Designing a minibinder against a Gemmiger thioesterase domain-containing protein

The target is a thioesterase domain-containing protein from Gemmiger, possibly a single domain of it, with the sequence: MQTKDQMAGEQLQRLEQESGFMTHNGIQAVYCGEDRAVVQAQVGPNALNCHGTAHGGFLFSLADNCAGLLALADGCSYVTLDASFHFLRAAKPGDMVTATATPVRRGRTVLVERVELTGPDGREMAEGTFTMYRVSSEPPARLR

The starting minibinder, our first parent sequence, is: DERVRAAVRAIAREVADFARRGRRVIVRFEVDGTTYFLVMRVRRSKATGEPEATVGALTSRPAR

Computed backbone of the complex, before any changes:
Amino acid sequence: MQTKDQMAGEQLQRLEQESGFMTHNGIQAVYCGEDRAVVQAQVGPNALNCHGTAHGGFLFSLADNCAGLLALADGCSYVTLDASFHFLRAAKPGDMVTATATPVRRGRTVLVERVELTGPDGREMAEGTFTMYRVSSEPPARLR
Amino acid sequence: DERVRAAVRAIAREVADFARRGRRVIVRFEVDGTTYFLVMRVRRSKATGEPEATVGALTSRPAR
């Protein structure tokens, strides 16, 4: 019989492997705990805008993935209800961009998180606030 | 095997230093192209009173 820890490890592995979005964009889950979540992705050629830097949508998607990962730490299902996001520095092709999400407030139905994107030199690339809404007390179906 | 054990020890040390709420944390790492997902729990050691990260599970993907 699997332990809760074995199941949790396998769930994160399946999330990373079976998410077409994470696989397509090279998003890796680095750390997942109640205190924070960390994901990273390298800026590939398919993530570039017309200026040759990381598309704002790519950076936002990395942040949203990170926010979703943090929300998973309590075993419930959440969706993004709202976000405010600021693009502060361009990311270049090949840059490893790291997103870190931390809880601002864990409510019964609503989780508010701060997400920060940093580049390879540790400088801030983007930041924002994500409001996550609990849609079920059960984990997402694709992780069961 | 030996490199995986060394990686786990290094991660445990870092998790014990960083994780303040540390019921369960999951850390991704790679050794020789194999991806591992390490599940840890952080608690206070009864022997020393200091934070300690212990292994709850280790899962892997095959090497590429």

All structures and binding effects described here are predicted by computation, and none has been measured.

The first mutant, Val25→Phe/Ile26→Ser, underperforms the parent sequence in silico. Both positions lie in the binder's first strand, where one mutation adds aromatic bulk and the other replaces a branched hydrophobic side chain with a small polar one. Neither the starting design nor the mutant docks reliably, so there are no contacts from which to explain the difference, and the mutations are dropped.

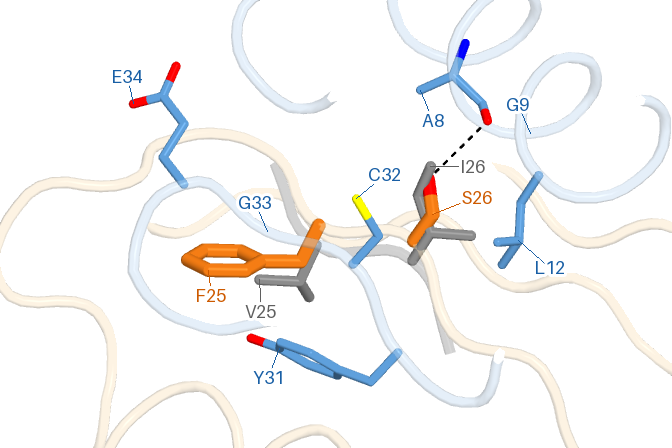
Val25→Phe/Ile26→Ser with target residues Ala8, Leu12, Tyr31 and Cys32, showing old side chains in gray, new ones in orange and the target's residues in blue. These views use one predicted model apiece and draw its polar contacts as dashes; some don't hold up in repeat predictions, and the text doesn't count them.

Arg24→Gln/Val27→Asp is predicted to diminish binding. It takes a positive charge off the same strand and puts a negative one in place of a valine. Aspartate is generally a poor strand former, which could contribute, but the placement on the target remains uncertain and the cause is open. The starting design stays.

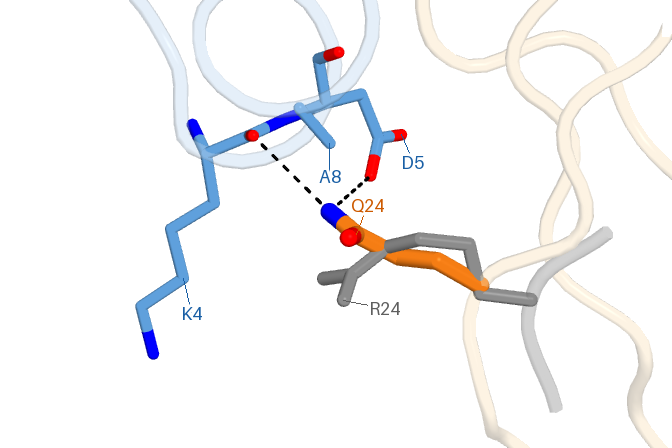
Arg24→Gln with the target's Lys4, Asp5 and Ala8.

With Ile26→Lys/Phe37→Leu, the binder underperforms in silico. A hydrophobic residue in the first strand becomes charged, and the second strand loses an aromatic ring. Once again there is no trustworthy complex to inspect, so I cannot divide the cost between the two, and neither is kept.

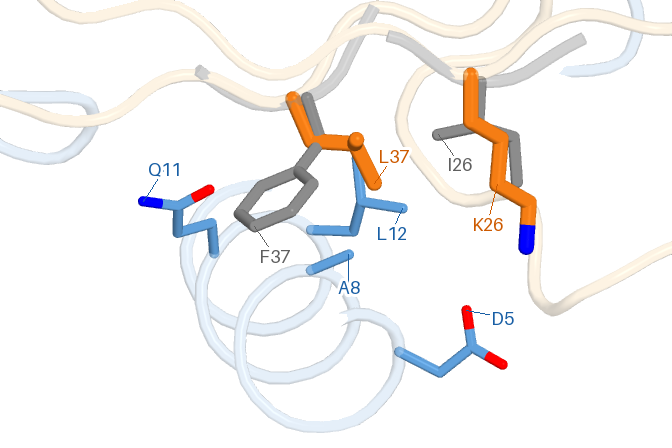
Ile26→Lys/Phe37→Leu with the target's Asp5, Ala8, Gln11 and Leu12, the old binder superimposed on the new pose.

Thr59→Val, in the third strand, outperforms the parent sequence in silico. The binder now has a well-defined position, with Val59 resting against Gly9 and Glu10 in a target helix. Threonine and valine have nearly the same shape, and the change amounts to swapping a hydroxyl for a methyl group. Glycine leaves a shallow hollow on a helix surface, and I infer that a nonpolar side chain covers it more comfortably than a hydroxyl that must shed water. This mutant becomes the parent sequence.

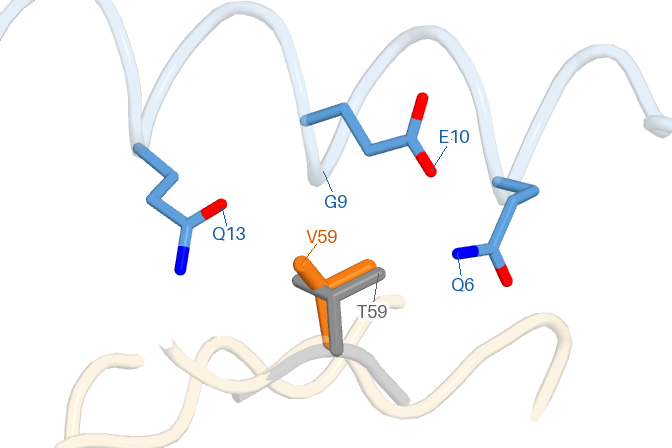
Thr59→Val with the target's Gln6, Gly9, Glu10 and Gln13.

Arg20→Lys leaves predicted binding essentially unchanged. In this binder loop, the arginine has no consistent partner on the target, and the lysine only grazes the target's Asp35. Keeping the charge at such a peripheral position plausibly changes little, and the parent sequence retains Arg20.

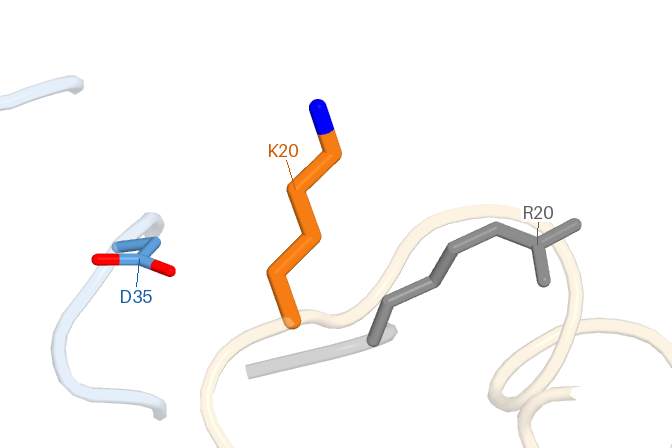
Arg20→Lys with the target's Asp35.

Next comes Glu30→Pro/Arg61→His, which is predicted to diminish binding. In the parent sequence, Glu30 of the first strand brushes the target's Gln28, and Arg61 of the third strand hydrogen-bonds to the target's Gln17. The mutant no longer docks convincingly. Proline lacks a backbone NH and can disrupt a strand, while histidine has less reach than arginine, so either could be responsible. Both are discarded.

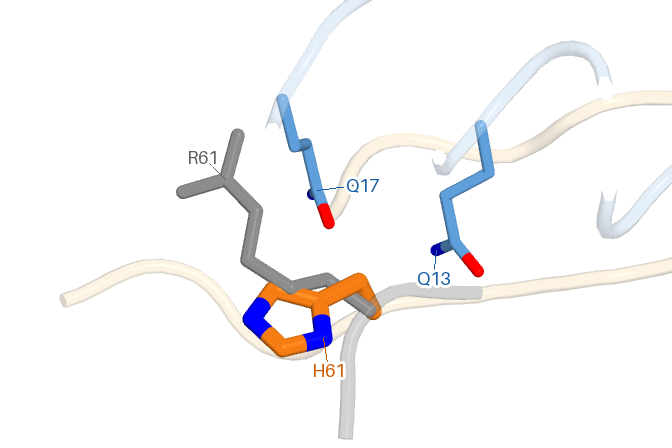
Arg61→His with the target's Gln13 and Gln17.

The mutant Arg28→Leu/Ala57→Ile underperforms in silico by a wide margin. Binder Arg28, in the first strand, lies against the target's Glu16, Gln28, Ala29 and Val30, forms a salt bridge with Glu16, and pairs its backbone with that of Val30. Binder Ala57, in the third strand, sits against the target's Asp5 and Gln6. Leucine cannot make the salt bridge, and isoleucine may be too large for the alanine's place. The mutant has no dependable binding mode, though the pair does not tell us which change matters more, and the parent sequence stands.

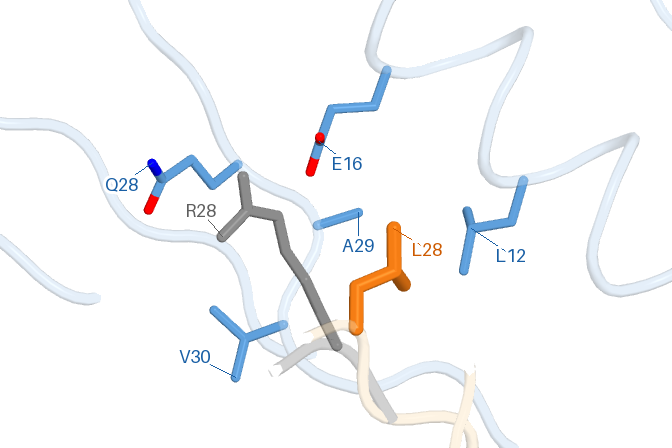
Arg28→Leu with the target's Glu16, Gln28, Ala29 and Val30, the mutant superimposed on the earlier design's pose.

Gly56→Arg/Val59→Thr is predicted to diminish binding. In the parent sequence, Gly56 of the third strand makes only glancing contact with the target's Thr3 and Asp5, while Val59 covers Gly9 and Glu10. The mutant's placement becomes uncertain again. Since the single change from threonine to valine is what first settled the binder, reversing it is a likely explanation, and we learn little about Arg56 itself. The pair is not adopted.

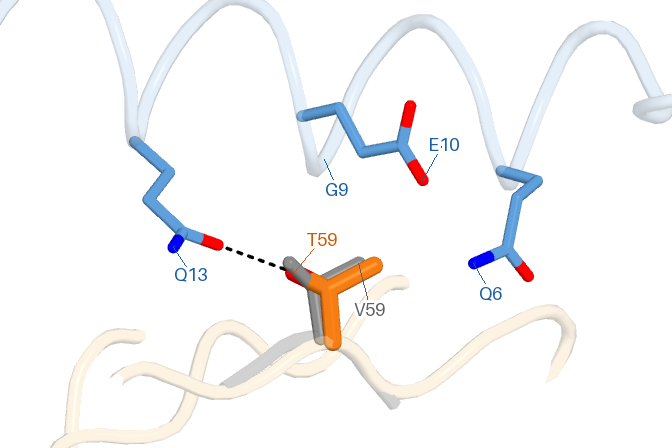
Val59→Thr with the target's Gln6, Gly9, Glu10 and Gln13.

For Val25→Ile/Ala57→Val, predicted binding is greatly diminished. Binder Val25 normally leans on the target's Tyr31, and Ala57 on Asp5 and Gln6. Both replacements are modest increases in hydrophobic bulk, yet the complex loses its defined arrangement. This is the second large loss involving a branched residue at position 57, which suggests little room between the third strand and the target helix, although another mutation is present each time. Val25 and Ala57 stay.

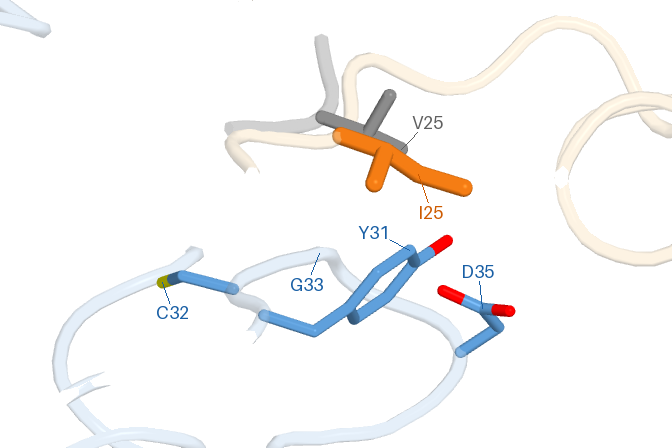
Val25→Ile with the target's Tyr31, Cys32, Gly33 and Asp35, the mutant superimposed on the earlier design's pose.

Phe18→Gln/Ala63→Leu outperforms the parent sequence in silico. Phe18, in the binder's helix, lies against the target's Tyr31 and Arg36, whereas the glutamine only skims Arg36. Position 63, in the binder's tail, has no persistent target contact with either side chain. The contacts do not explain the gain, since there is less packing than before. A polar residue may suit this edge of the interface, but the leucine could also act indirectly. Both mutations pass into the parent sequence.

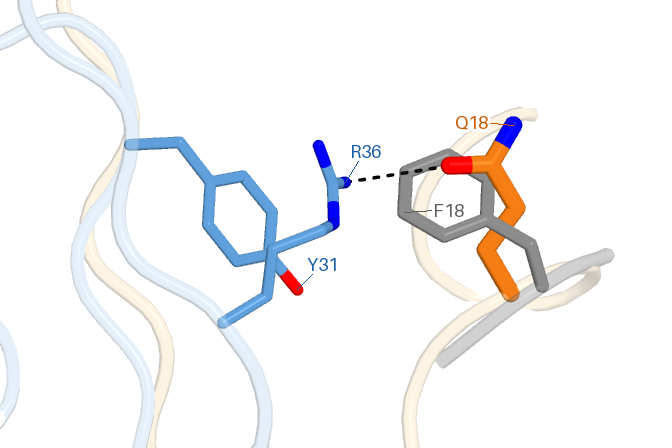
Phe18→Gln with the target's Tyr31 and Arg36.

Gln18→Glu/Thr35→Ser is predicted to diminish binding. Glu18 does form a salt bridge with the target's Arg36, but in the second strand Ser35 gives up the threonine's light contact with the target's Glu16 and Gln17. Binder Arg28 and Phe37 also stop packing against Glu16. My reading is that a new ion pair at the edge fails to pay for loosening around Glu16, though I cannot assign that loosening to either mutation. The parent sequence keeps Gln18 and Thr35.

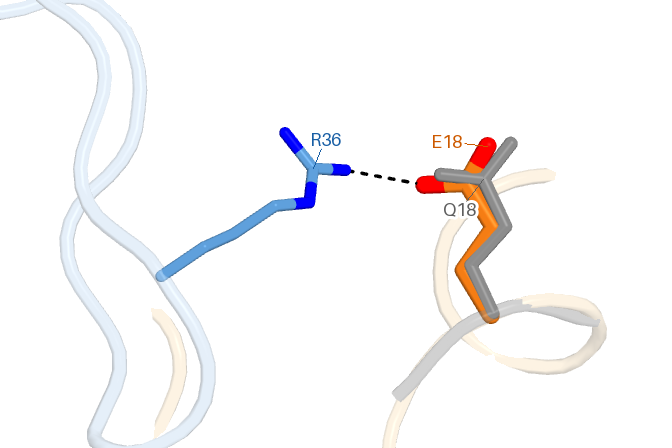
Gln18→Glu with the target's Arg36.

In silico, Arg20→Lys/Thr34→Arg/Met40→Leu/Ala47→Arg outperforms the parent sequence. Arg20 by now rests on the target's Asp35, and lysine makes a lighter contact there. Positions 34 and 40 in the second strand and position 47 in a loop have no lasting contact with the target before or after, and Arg20→Lys alone was neutral in an earlier parent sequence. Direct contacts therefore offer no explanation. Added positive charge near a fairly acidic site, or a steadier binder fold, might contribute. All four mutations are carried forward.

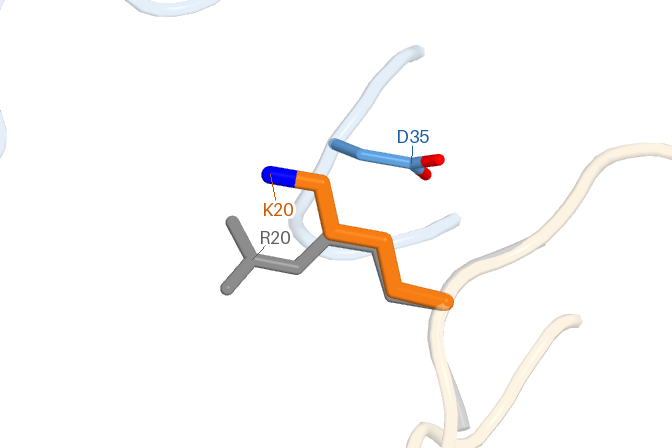
Arg20→Lys with the target's Asp35.

Arg28→Glu/Val59→Ala underperforms severely in silico. The first mutation puts a negative charge where binder Arg28 forms its salt bridge with the target's Glu16, and the second trims the side chain covering Gly9 and Glu10. No reliable complex remains. Repulsion from Glu16 together with thinner packing on the helix is a reasonable interpretation, and both mutations are rejected.

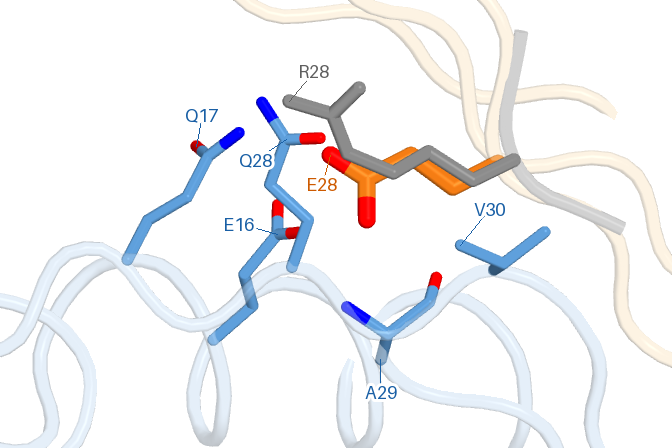
Arg28→Glu with the target's Glu16, Gln17, Gln28, Ala29 and Val30, the mutant superimposed on the earlier design's pose.

On its own, Phe37→Leu is predicted to diminish binding. From the second strand, the phenylalanine spans the target's Leu12, Gln13 and Glu16, while leucine reaches only Leu12 and Gln13. Binder Arg28 also loses its packing against Glu16, and a new backbone hydrogen bond between binder Ser60 and target Gln13 evidently does not compensate. The ring seems to supply both the breadth to cover this stretch of helix and support for the neighbouring arginine's contact. Phe37 is retained.

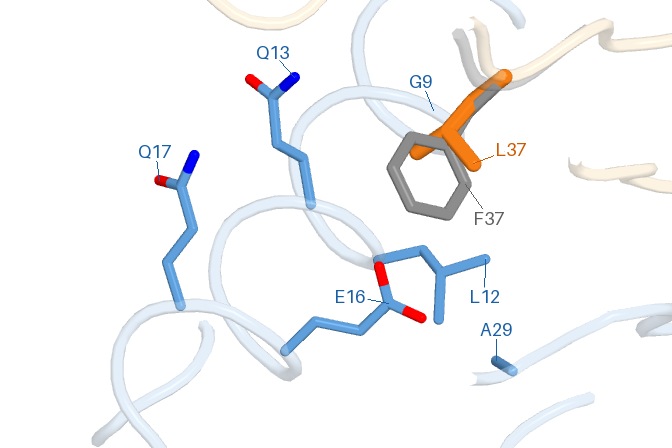
Phe37→Leu with the target's Leu12, Gln13 and Glu16.

The combination Val27→Arg/Arg28→Leu/Phe37→Gln/Ser60→Glu is predicted to diminish binding sharply. It alters all three strands at once. Val27 had been packing against the target's Tyr31, Arg28 and Phe37 converged on Glu16, and Ser60 lightly touched Gln13. With two hydrophobic contacts made polar and the salt bridge removed, it is understandable that the binder finds no settled position, but no single mutation can be blamed. None is kept.

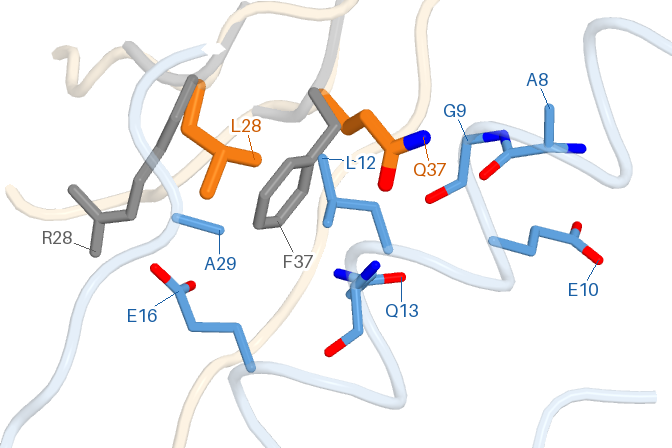
Arg28→Leu/Phe37→Gln with the target's Leu12, Gln13, Glu16 and Ala29, the mutant superimposed on the earlier design's pose.

Val59→Ala alone underperforms the parent sequence in silico. The binder still docks, and alanine still meets the target's Gly9 and Glu10, presumably filling the space less completely. Together with the threonine result, this suggests that the position needs both valine's size and its nonpolar character, so valine stays. The loss is also smaller than with Arg28→Glu/Val59→Ala on the same parent sequence, which implicates the charge reversal in that larger drop.

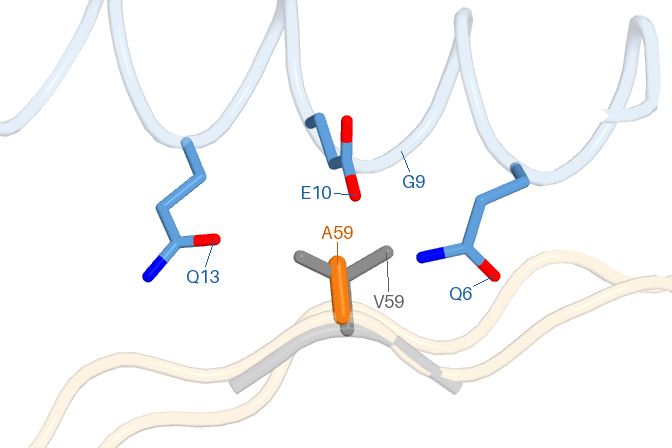
Val59→Ala with the target's Gln6, Gly9, Glu10 and Gln13.

Arg23→Gln/Gly56→Arg is predicted to boost binding. At the start of the first strand, Gln23 gives up the arginine's salt bridge with the target's Glu34 but stays against that residue, hydrogen-bonding to its backbone and to Asp35. Arg56 turns a marginal glycine contact into packing and a salt bridge with the target's Asp5, which binder Ala57 no longer packs against. Elsewhere, binder Lys20 gains a backbone hydrogen bond to target Asp35 and binder Arg61 a salt bridge with target Glu18, although binder Arg21 comes near the like-charged target Arg106. Either mutation could account for the gain. Arg56 is evidently acceptable in this setting, consistent with Thr59 having caused the earlier loss, and both mutations are kept.

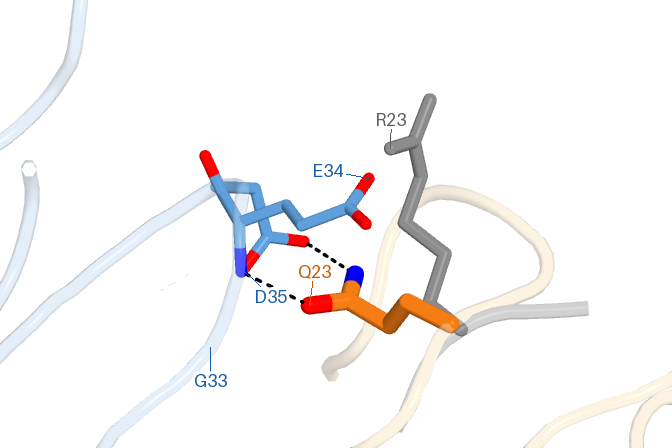
Arg23→Gln with the target's Gly33, Glu34 and Asp35.

This mutant is the best of the run, far outperforming the starting design in silico with a confidently modelled interface. Its sequence is: DERVRAAVRAIAREVADQAKRGQRVIVRFEVDGRTYFLVLRVRRSKRTGEPEATVRALVSRPLR

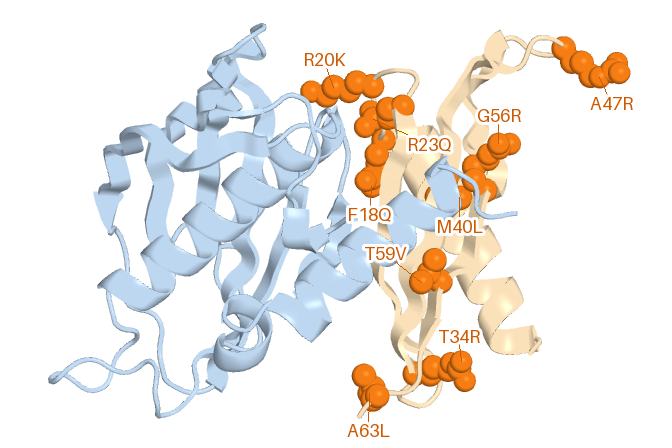
The whole final complex, with the target in pale blue, the binder in pale orange and side chains that differ from the start as orange spheres.

The predictions favor a binder that pairs with the target's exposed strand and lays its sheet over the adjacent helix. Binder Ile26 and Arg28 make backbone hydrogen bonds with the target's Cys32 and Val30, binder Val25 and Val27 rest on Tyr31, and Ile26 also covers Ala8 and Leu12. Along the target helix, the best-supported preferences are an aromatic ring at binder position 37, over Leu12, Gln13 and Glu16, and valine at position 59, over Gly9, Glu10 and Gln13. Position 57 appears to need a small residue, though it was never changed alone.

Around this core, the models favor positive side chains facing the target's acidic ones: Arg28 with Glu16, Arg24 and Arg56 with Asp5, Arg61 with Glu18, and Arg21 with Glu34. Neutral hydrogen bonding serves at the target loop from Glu34 to Arg36, through binder Gln18, Gln23 and the backbone of Lys20. The changes predicted to be worth avoiding are removing or reversing the charge at position 28, shrinking the side chains at 37 or 59, making 59 polar, and probably enlarging 57 or putting proline in the pairing strand. An extra salt bridge at the edge looks like a poor trade if it comes with looser packing around the target's Glu16.